Interviewer: A methionine lies among charged residues on a helical face of our target, a Dabb family protein from Actinomycetota.

The target sequence: MIRHTVAWKFREGVDAQTEYSVLEELSRFPEEFPAMRGWTIGPNLSDRDDTYTHAFTVDFDTEDELQAYLRSEQHEMYVATRWREVVAARAIVTLEILG

The starting nanobody, numbered sequentially: QVQLQESGGGLVQPGGSLRLSCAASGSTSNLFFMGWYRQVPGKERELVATITPFGSTLFADSARGRFTISRGNAKNTVYLQMNNLKPEDTAVYYCWSLALFGRGSSTWGQGTQVTVSS

Backbone model:
């Protein structure tokens, strides 16, 4: 089981309506990628580290399924257009779930 | 299924302008990405420009600053305004679309020839 987590901060100048629209778009990714399990997305509530304001987490049964998502036309084009325009910084953690 | 119909290609002198149009029909409710690729014989198709329903755009370096892309009121029509055309812009231009959702794949138009005479 692979767990893929992306945390990000929106660029300055991105308005709240655009942030909301991006969150709604991302929330529909499990509809497009049926290998996704346990999709979770939301604002970062930590008062200890506010480097990133939002994150999503999703699981895949196998690394091959994760790579199929990452290499999909939809994922690559979304990253190159919509995502690149609105995200200032991001961190990606992909882990194998132990036990 | 989505069908794409291009128009607006033709012959133009260097420094001239053309406006390409593309209309999508069929199952268009999930279209997110629309845009243009071009192909010179013997080479792979290359991206020219894309646009999302919210106005996020991507341009190839060769098009940046000379071309603009826009989308019609219903989001099912895309336009490419090409200014200051150069002989290297000569190619077949393909309208392209991709749904973000609905498990679709890339859809291509039949292509329209743009020729910039030297």
């Amino acid at each position: 089981m692979i767990r893929h987590t992306v945390a990000w901060k929106f660029r300055e100048g991105v308005d709240a309506q655009t942030e909301y629209s991006v969150l709604e778009e991302l929330s529909r990714f499990p509809e497009e990628f049926p290998a996704m399990r346990g999709w979770t997305i939301g604002p970062n509530l930590s008062d200890r580290d506010d480097t990133y304001t939002h994150a999503f987490t999703v699981d895949f049964d196998t690394e091959d399924e994760l790579q199929a998502y990452l290499r999909s036309e939809q994922h690559e084009m979304y990253v190159a257009t919509r995502w690149r325009e609105v995200v200032a910084a991001r961190a990606i953690v992909t882990l194998e779930i132990l036990g | 299924q989505v069908q794409l119909q291009e128009s607006g290609g033709g012959l133009v002198q260097p420094g001239g302008s053309l406006r390409l149009s593309c209309a999508a029909s069929g199952s268009t409710s999930n279209l997110f990405f629309m845009g243009w690729y071009r192909q010179v014989p013997g080479k792979e198709r290359e991206l020219v420009a894309t646009i999302t329903p919210f106005g996020s755009t991507l341009f190839a370096d060769s098009a940046r600053g000379r071309f603009t892309i826009s989308r019609g009121n219903a989001k099912n029509t895309v336009y490419l305004q090409m200014n200051n055309l150069k002989p290297e812009d000569t190619a077949v231009y393909y309208c392209w679309s991709l749904a973000l959702f609905g498990r679709g794949s890339s859809t291509w138009g039949q292509g329209t020839q743009v020729t910039v005479s030297s």

What is the evidence?

Designer: Structures and binding changes alike are computed, not measured. Initially, the binder's Phe33 and Trp96 rest on that methionine, Met77. Each round is compared with the incumbent, the best design so far.

Interviewer: Round one makes G102S, R103F and G104F in CDR3. Summarise the predicted consequence.

Designer: Greatly reduced binding. These positions made backbone hydrogen bonds to the target's Glu32 and Gln74; now no reliable pose emerges. Losing two glycines may restrict the loop, but no change is isolated.

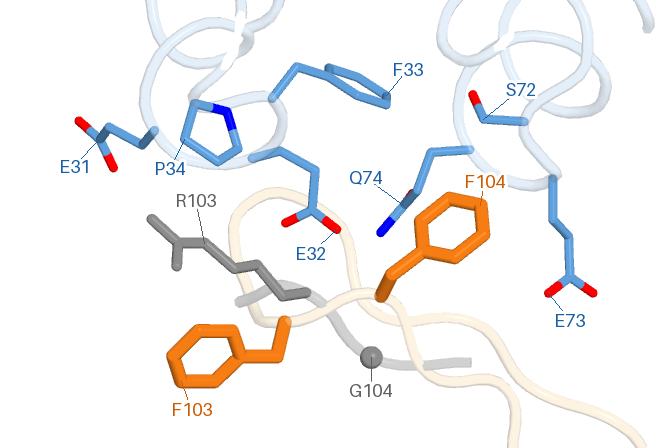
R103F and G104F near the target's Glu32, Pro34 and Gln74, with old side chains gray, new ones orange and target residues blue. Only one of the repeated predictions is pictured each time, with dashes for its possible hydrogen bonds; a bond that most other predictions lack is treated as absent in the text.

Interviewer: Does combining F33N, S56G and L100E, one per CDR, outperform the incumbent?

Designer: No, it is predicted to underperform badly, with no dependable pose. Phe33 covered the target's Met77 and Tyr78, Leu100 touched Tyr78, and Ser56 bonded to Glu85. Polar replacements probably suit that greasy patch poorly.

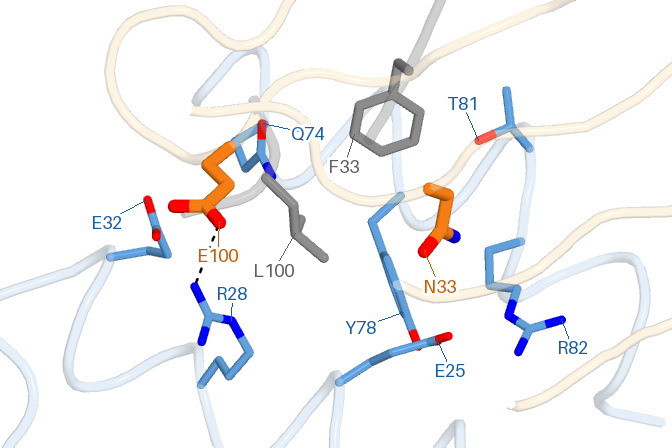
L100E and F33N near the target's Glu25, Gln74 and Tyr78.

Interviewer: Would F101G, in CDR3, compromise the hold?

Designer: Unlikely; the predicted hold tightens, making this the incumbent. Phe101 lay against the target's Glu25, Arg28 and Phe29, whereas glycine's backbone bonds to Glu32. The binder's Leu100 shifts from Tyr78 toward Arg28 and Gln74. Flexibility may let the loop settle better, despite some lost contacts.

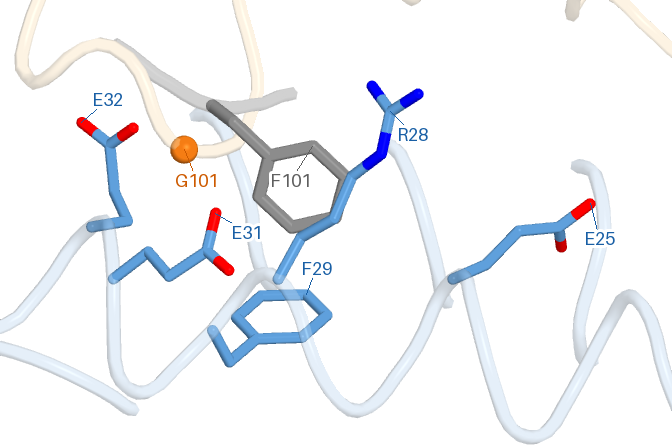
F101G beside the target's Glu25, Arg28, Phe29 and Glu32.

Interviewer: Tighter or looser after T52N, in CDR2?

Designer: Much looser, computationally. Threonine grazed the target's Thr81; asparagine grazes Thr81 and Arg82. The binder's Leu58 regains Thr81, but Ser56 loses its hydrogen bond to Glu85, which may contribute.

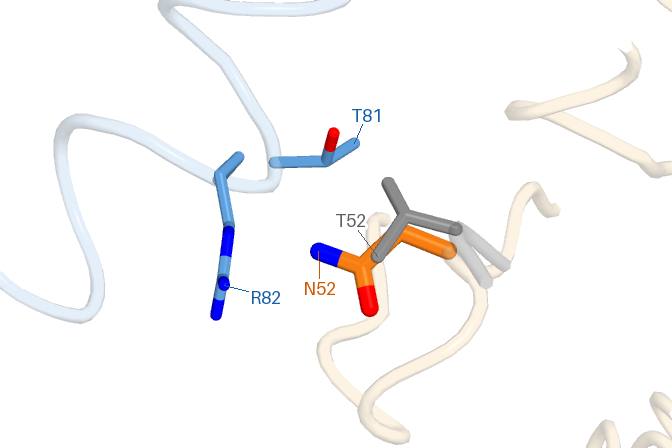
T52N beside the target's Thr81 and Arg82.

Interviewer: Does F54Y, also in CDR2, hold more tightly?

Designer: Seemingly not; its predicted grip stays similar. Either ring sits against the target's Ser21, Glu25 and Arg82, and the hydroxyl adds no bond. Phe54 stays.

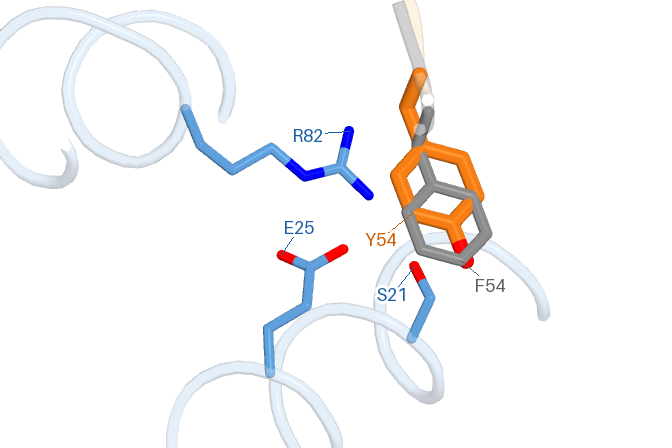
F54Y against the target's Ser21, Glu25 and Arg82.

Interviewer: With F33L, S56D and S106R, across all three CDRs, stronger or weaker?

Designer: Far weaker in the model, with no credible pose. The ring over the target's Met77 and Tyr78 goes, as do the serines bonding to Glu85 and Glu73. Aspartate may repel Glu85, though the blame cannot be apportioned.

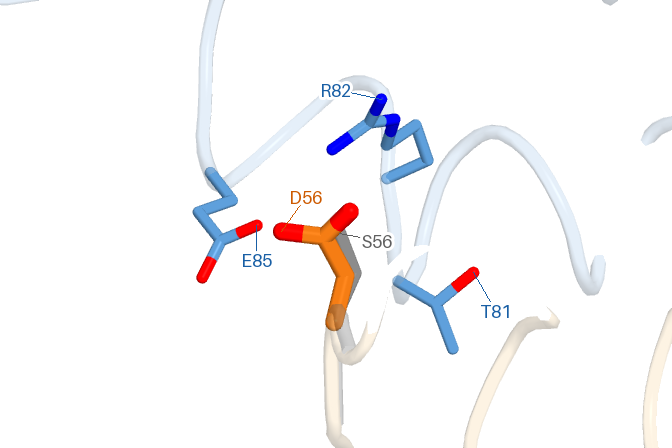
S56D, laid onto the earlier pose, near the target's Thr81, Arg82 and Glu85.

Interviewer: Summarise the consequence of S56G alone.

Designer: Reduced predicted binding. Serine nestled against the target's Thr81 and Arg82 and bonded to Glu85; glycine only brushes Thr81. That small hydroxyl appears useful.

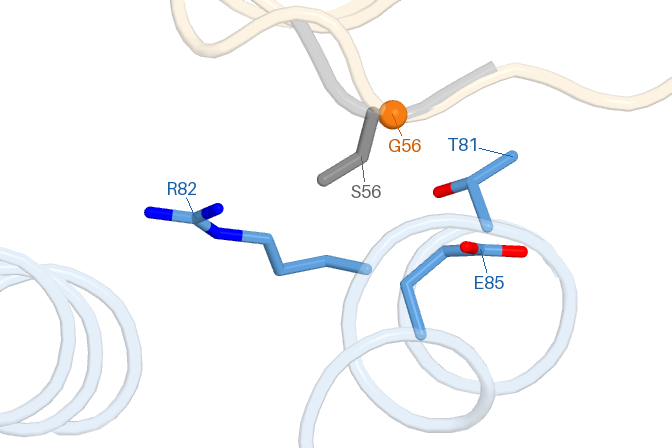
S56G near the target's Thr81, Arg82 and Glu85.

Interviewer: Does L58Y in CDR2, with L100R and S106T in CDR3, beat the incumbent?

Designer: No, it is computed to fall far short, and its placement is uncertain. Leu58 was peripheral, Ser106 bonded to the target's Glu73, and Leu100 leaned on Arg28, Phe29 and Gln74. Putting arginine beside Arg28 is one possible cause.

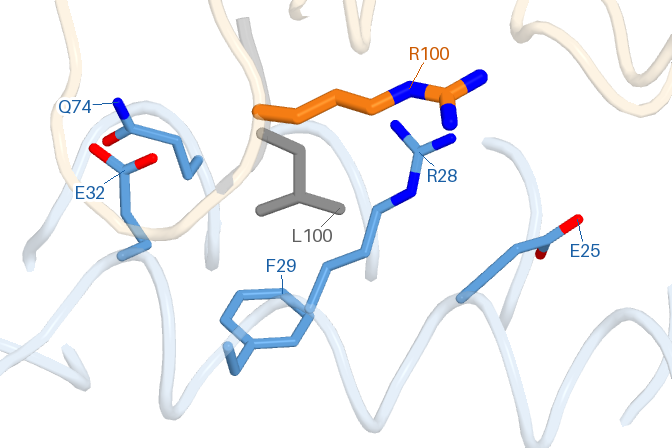
L100R, laid onto the earlier pose, near the target's Arg28, Phe29 and Gln74.

Interviewer: Would F33Y, in CDR1, compromise the hold?

Designer: Yes, severely, by prediction. One added hydroxyl leaves no trustworthy pose. The spot over the target's Met77 and Tyr78 may lack room or a partner for a polar group.

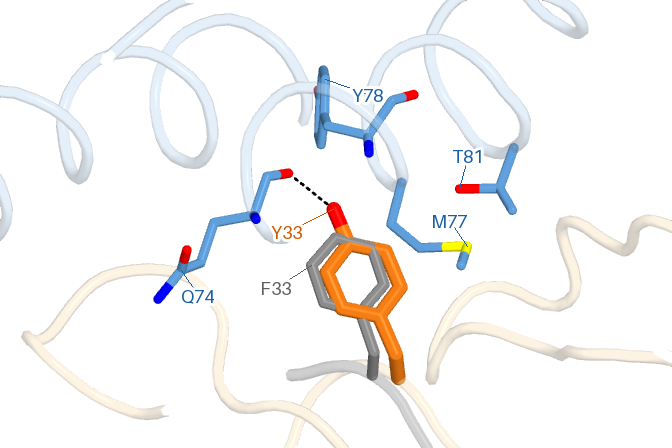
F33Y beside the target's Met77 and Tyr78.

Interviewer: Tighter or looser with T52N and F54Y in CDR2, plus L98K in CDR3?

Designer: Tighter in the model, and all three carry forward. Asn52 now hydrogen-bonds to the backbone of the target's Thr81, and Tyr54 to Glu25 and Arg82. Leu98 lay against Glu73 and Gln74; lysine keeps Gln74 and forms a salt bridge with Glu32. The binder's framework joins in, Tyr37 reaching Glu73 and Leu47 reaching Met77, while Gly101 releases Glu32.

Neither CDR2 change helped alone, so context evidently matters. Lysine suits this acidic area, but is never tested separately.

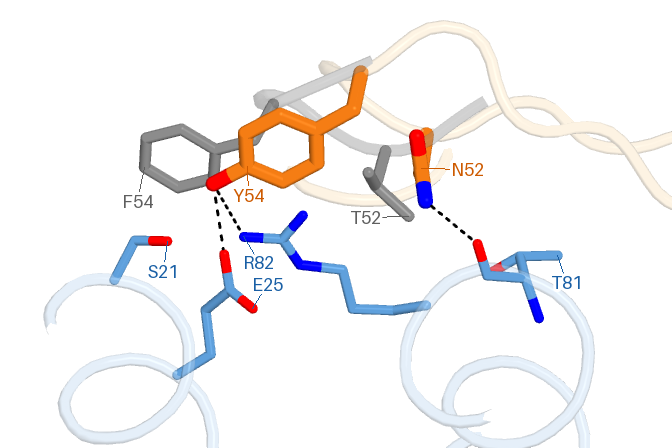
F54Y and T52N near the target's Glu25, Thr81 and Arg82.

Interviewer: Does N30S, in CDR1, hold more tightly?

Designer: Seemingly not; the predicted grip loosens. Asparagine skimmed the target's Arg28, serine has no lasting contact, and the binder's Arg103 gains Pro34. Such small differences hardly explain it.

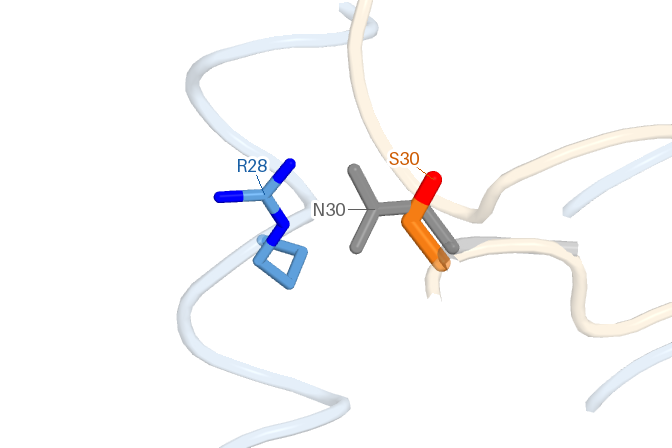
N30S near the target's Arg28.

Interviewer: With G101F restoring the CDR3 phenylalanine, stronger or weaker?

Designer: Predicted to be much weaker. Glycine's backbone was bonding to the target's Arg28, and the variant has no convincing pose. The starting design accommodated this ring, but the loop's present arrangement perhaps cannot.

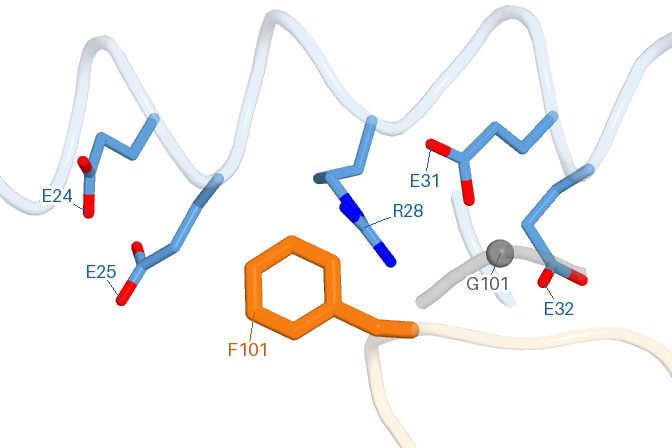
G101F near the target's Glu25, Arg28 and Glu32.

Interviewer: Summarise the consequence of F33S in CDR1 with L100Y and S105Q in CDR3.

Designer: Sharply reduced predicted binding, without a settled pose. Phe33 covered the target's Met77 and Tyr78, Leu100 met Glu25, Gln74 and Tyr78, and Ser105 bonded to Glu32. Given F33Y, losing Phe33 might suffice, but the other changes could matter.

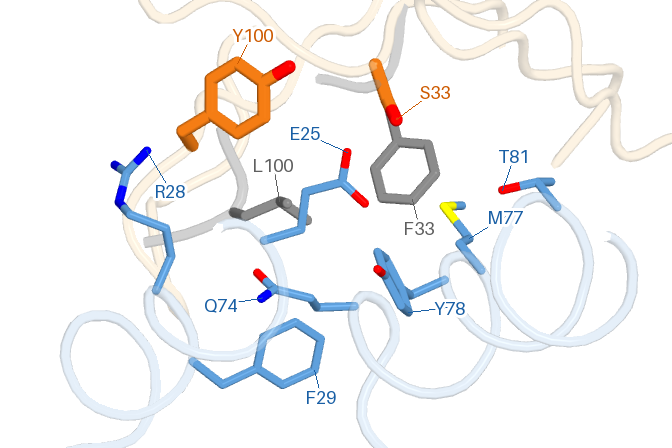
L100Y and F33S, laid onto the earlier pose, near the target's Gln74, Met77 and Tyr78.

Interviewer: Does F32L, in CDR1, outperform the incumbent?

Designer: No, it is expected to do far worse, and cannot be placed reliably. Phe32 spanned the target's Glu25, Tyr78 and Arg82. Leucine is also hydrophobic, so the ring's size or flatness probably matters.

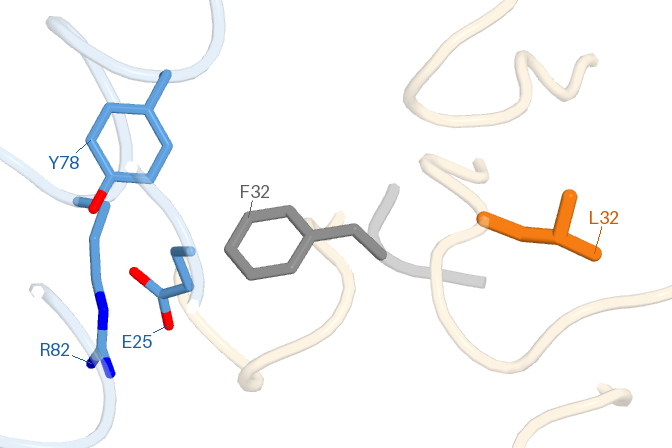
F32L beside the target's Glu25, Tyr78 and Arg82.

Interviewer: Would A99P, in CDR3, compromise the hold?

Designer: Yes, heavily, in the model. Both residues merely graze the target's Gln74, but the binder's Lys98 loses its packing there, Leu100 its backbone bond, and Phe32 its contact with Arg82. Proline's rigid backbone plausibly distorts the loop.

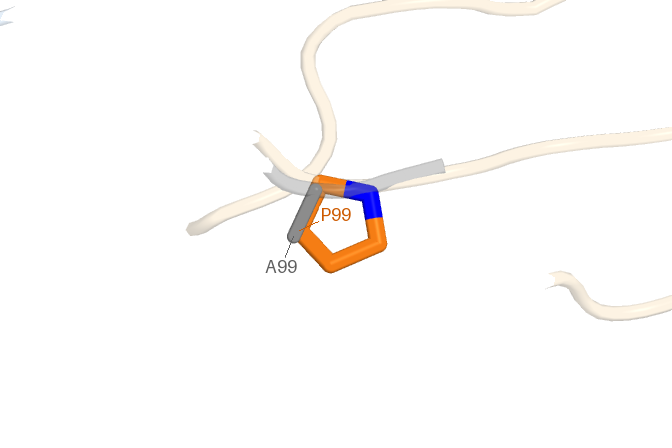
A99P, with no target residue close enough to draw.

Interviewer: Tighter or looser after neighbouring L100G?

Designer: Far looser, computationally, with no clear pose. Leucine filled space among the target's Glu25, Gln74 and Tyr78. Glycine could still make the backbone bond to Gln74, but presumably leaves a gap.

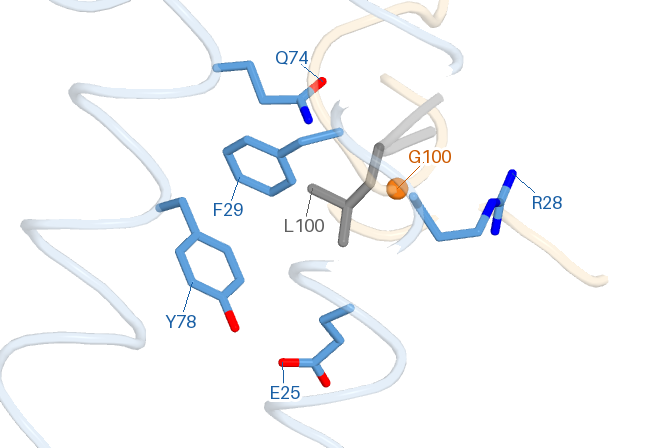
L100G, laid onto the earlier pose, near the target's Glu25, Gln74 and Tyr78.

Interviewer: Do N30S and L31I in CDR1, with T50V in CDR2, hold more tightly?

Designer: Seemingly yes; the predicted grip improves, and all three are kept. Ser30 and Ile31 make no lasting contact, and the binder's Phe32 loses the target's Arg82. Valine sits on Met77 as threonine did, with a methyl replacing the hydroxyl, which may suit methionine better. N30S hurt alone, and neither other change is isolated, so the cause stays uncertain.

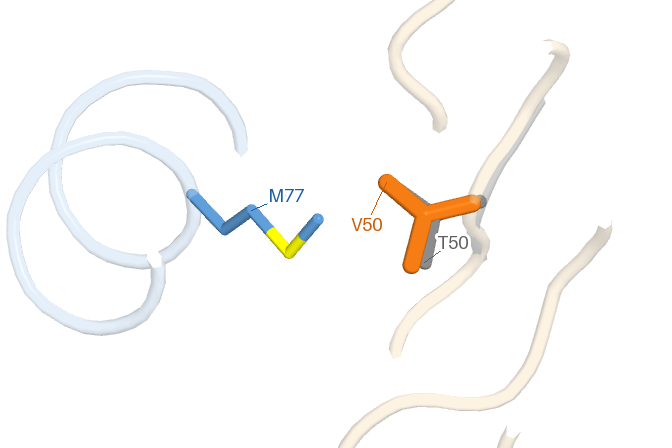
T50V against the target's Met77.

Interviewer: Which design is best overall?

Designer: That one, with a confidently modelled interface and far better predicted binding than the start. It carries N30S, L31I, T50V, T52N, F54Y, L98K and F101G.

Its sequence: QVQLQESGGGLVQPGGSLRLSCAASGSTSSIFFMGWYRQVPGKERELVAVINPYGSTLFADSARGRFTISRGNAKNTVYLQMNNLKPEDTAVYYCWSKALGGRGSSTWGQGTQVTVSS

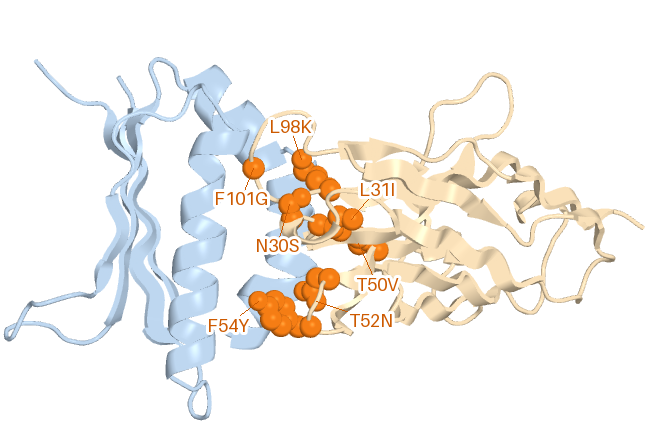
The final complex, target pale blue and binder pale orange, with side chains differing from the start as orange spheres.

Interviewer: What does this target want from a binder?

Designer: The predictions favor hydrophobic cover for its Met77 and Tyr78: phenylalanines at binder positions 32 and 33 and leucine at 100, supported by Leu47, Val50 and Trp96. Around that, they favor polar partners: Ser56 for the target's Glu85 and, as a set, Asn52 for Thr81, Tyr54 for Glu25 and Arg82, and Lys98 for Glu32. In CDR3 they prefer glycine at 101 and disfavor proline at 99. Avoid shrinking the hydrophobic core, adding a hydroxyl at 33 or removing the one at 56.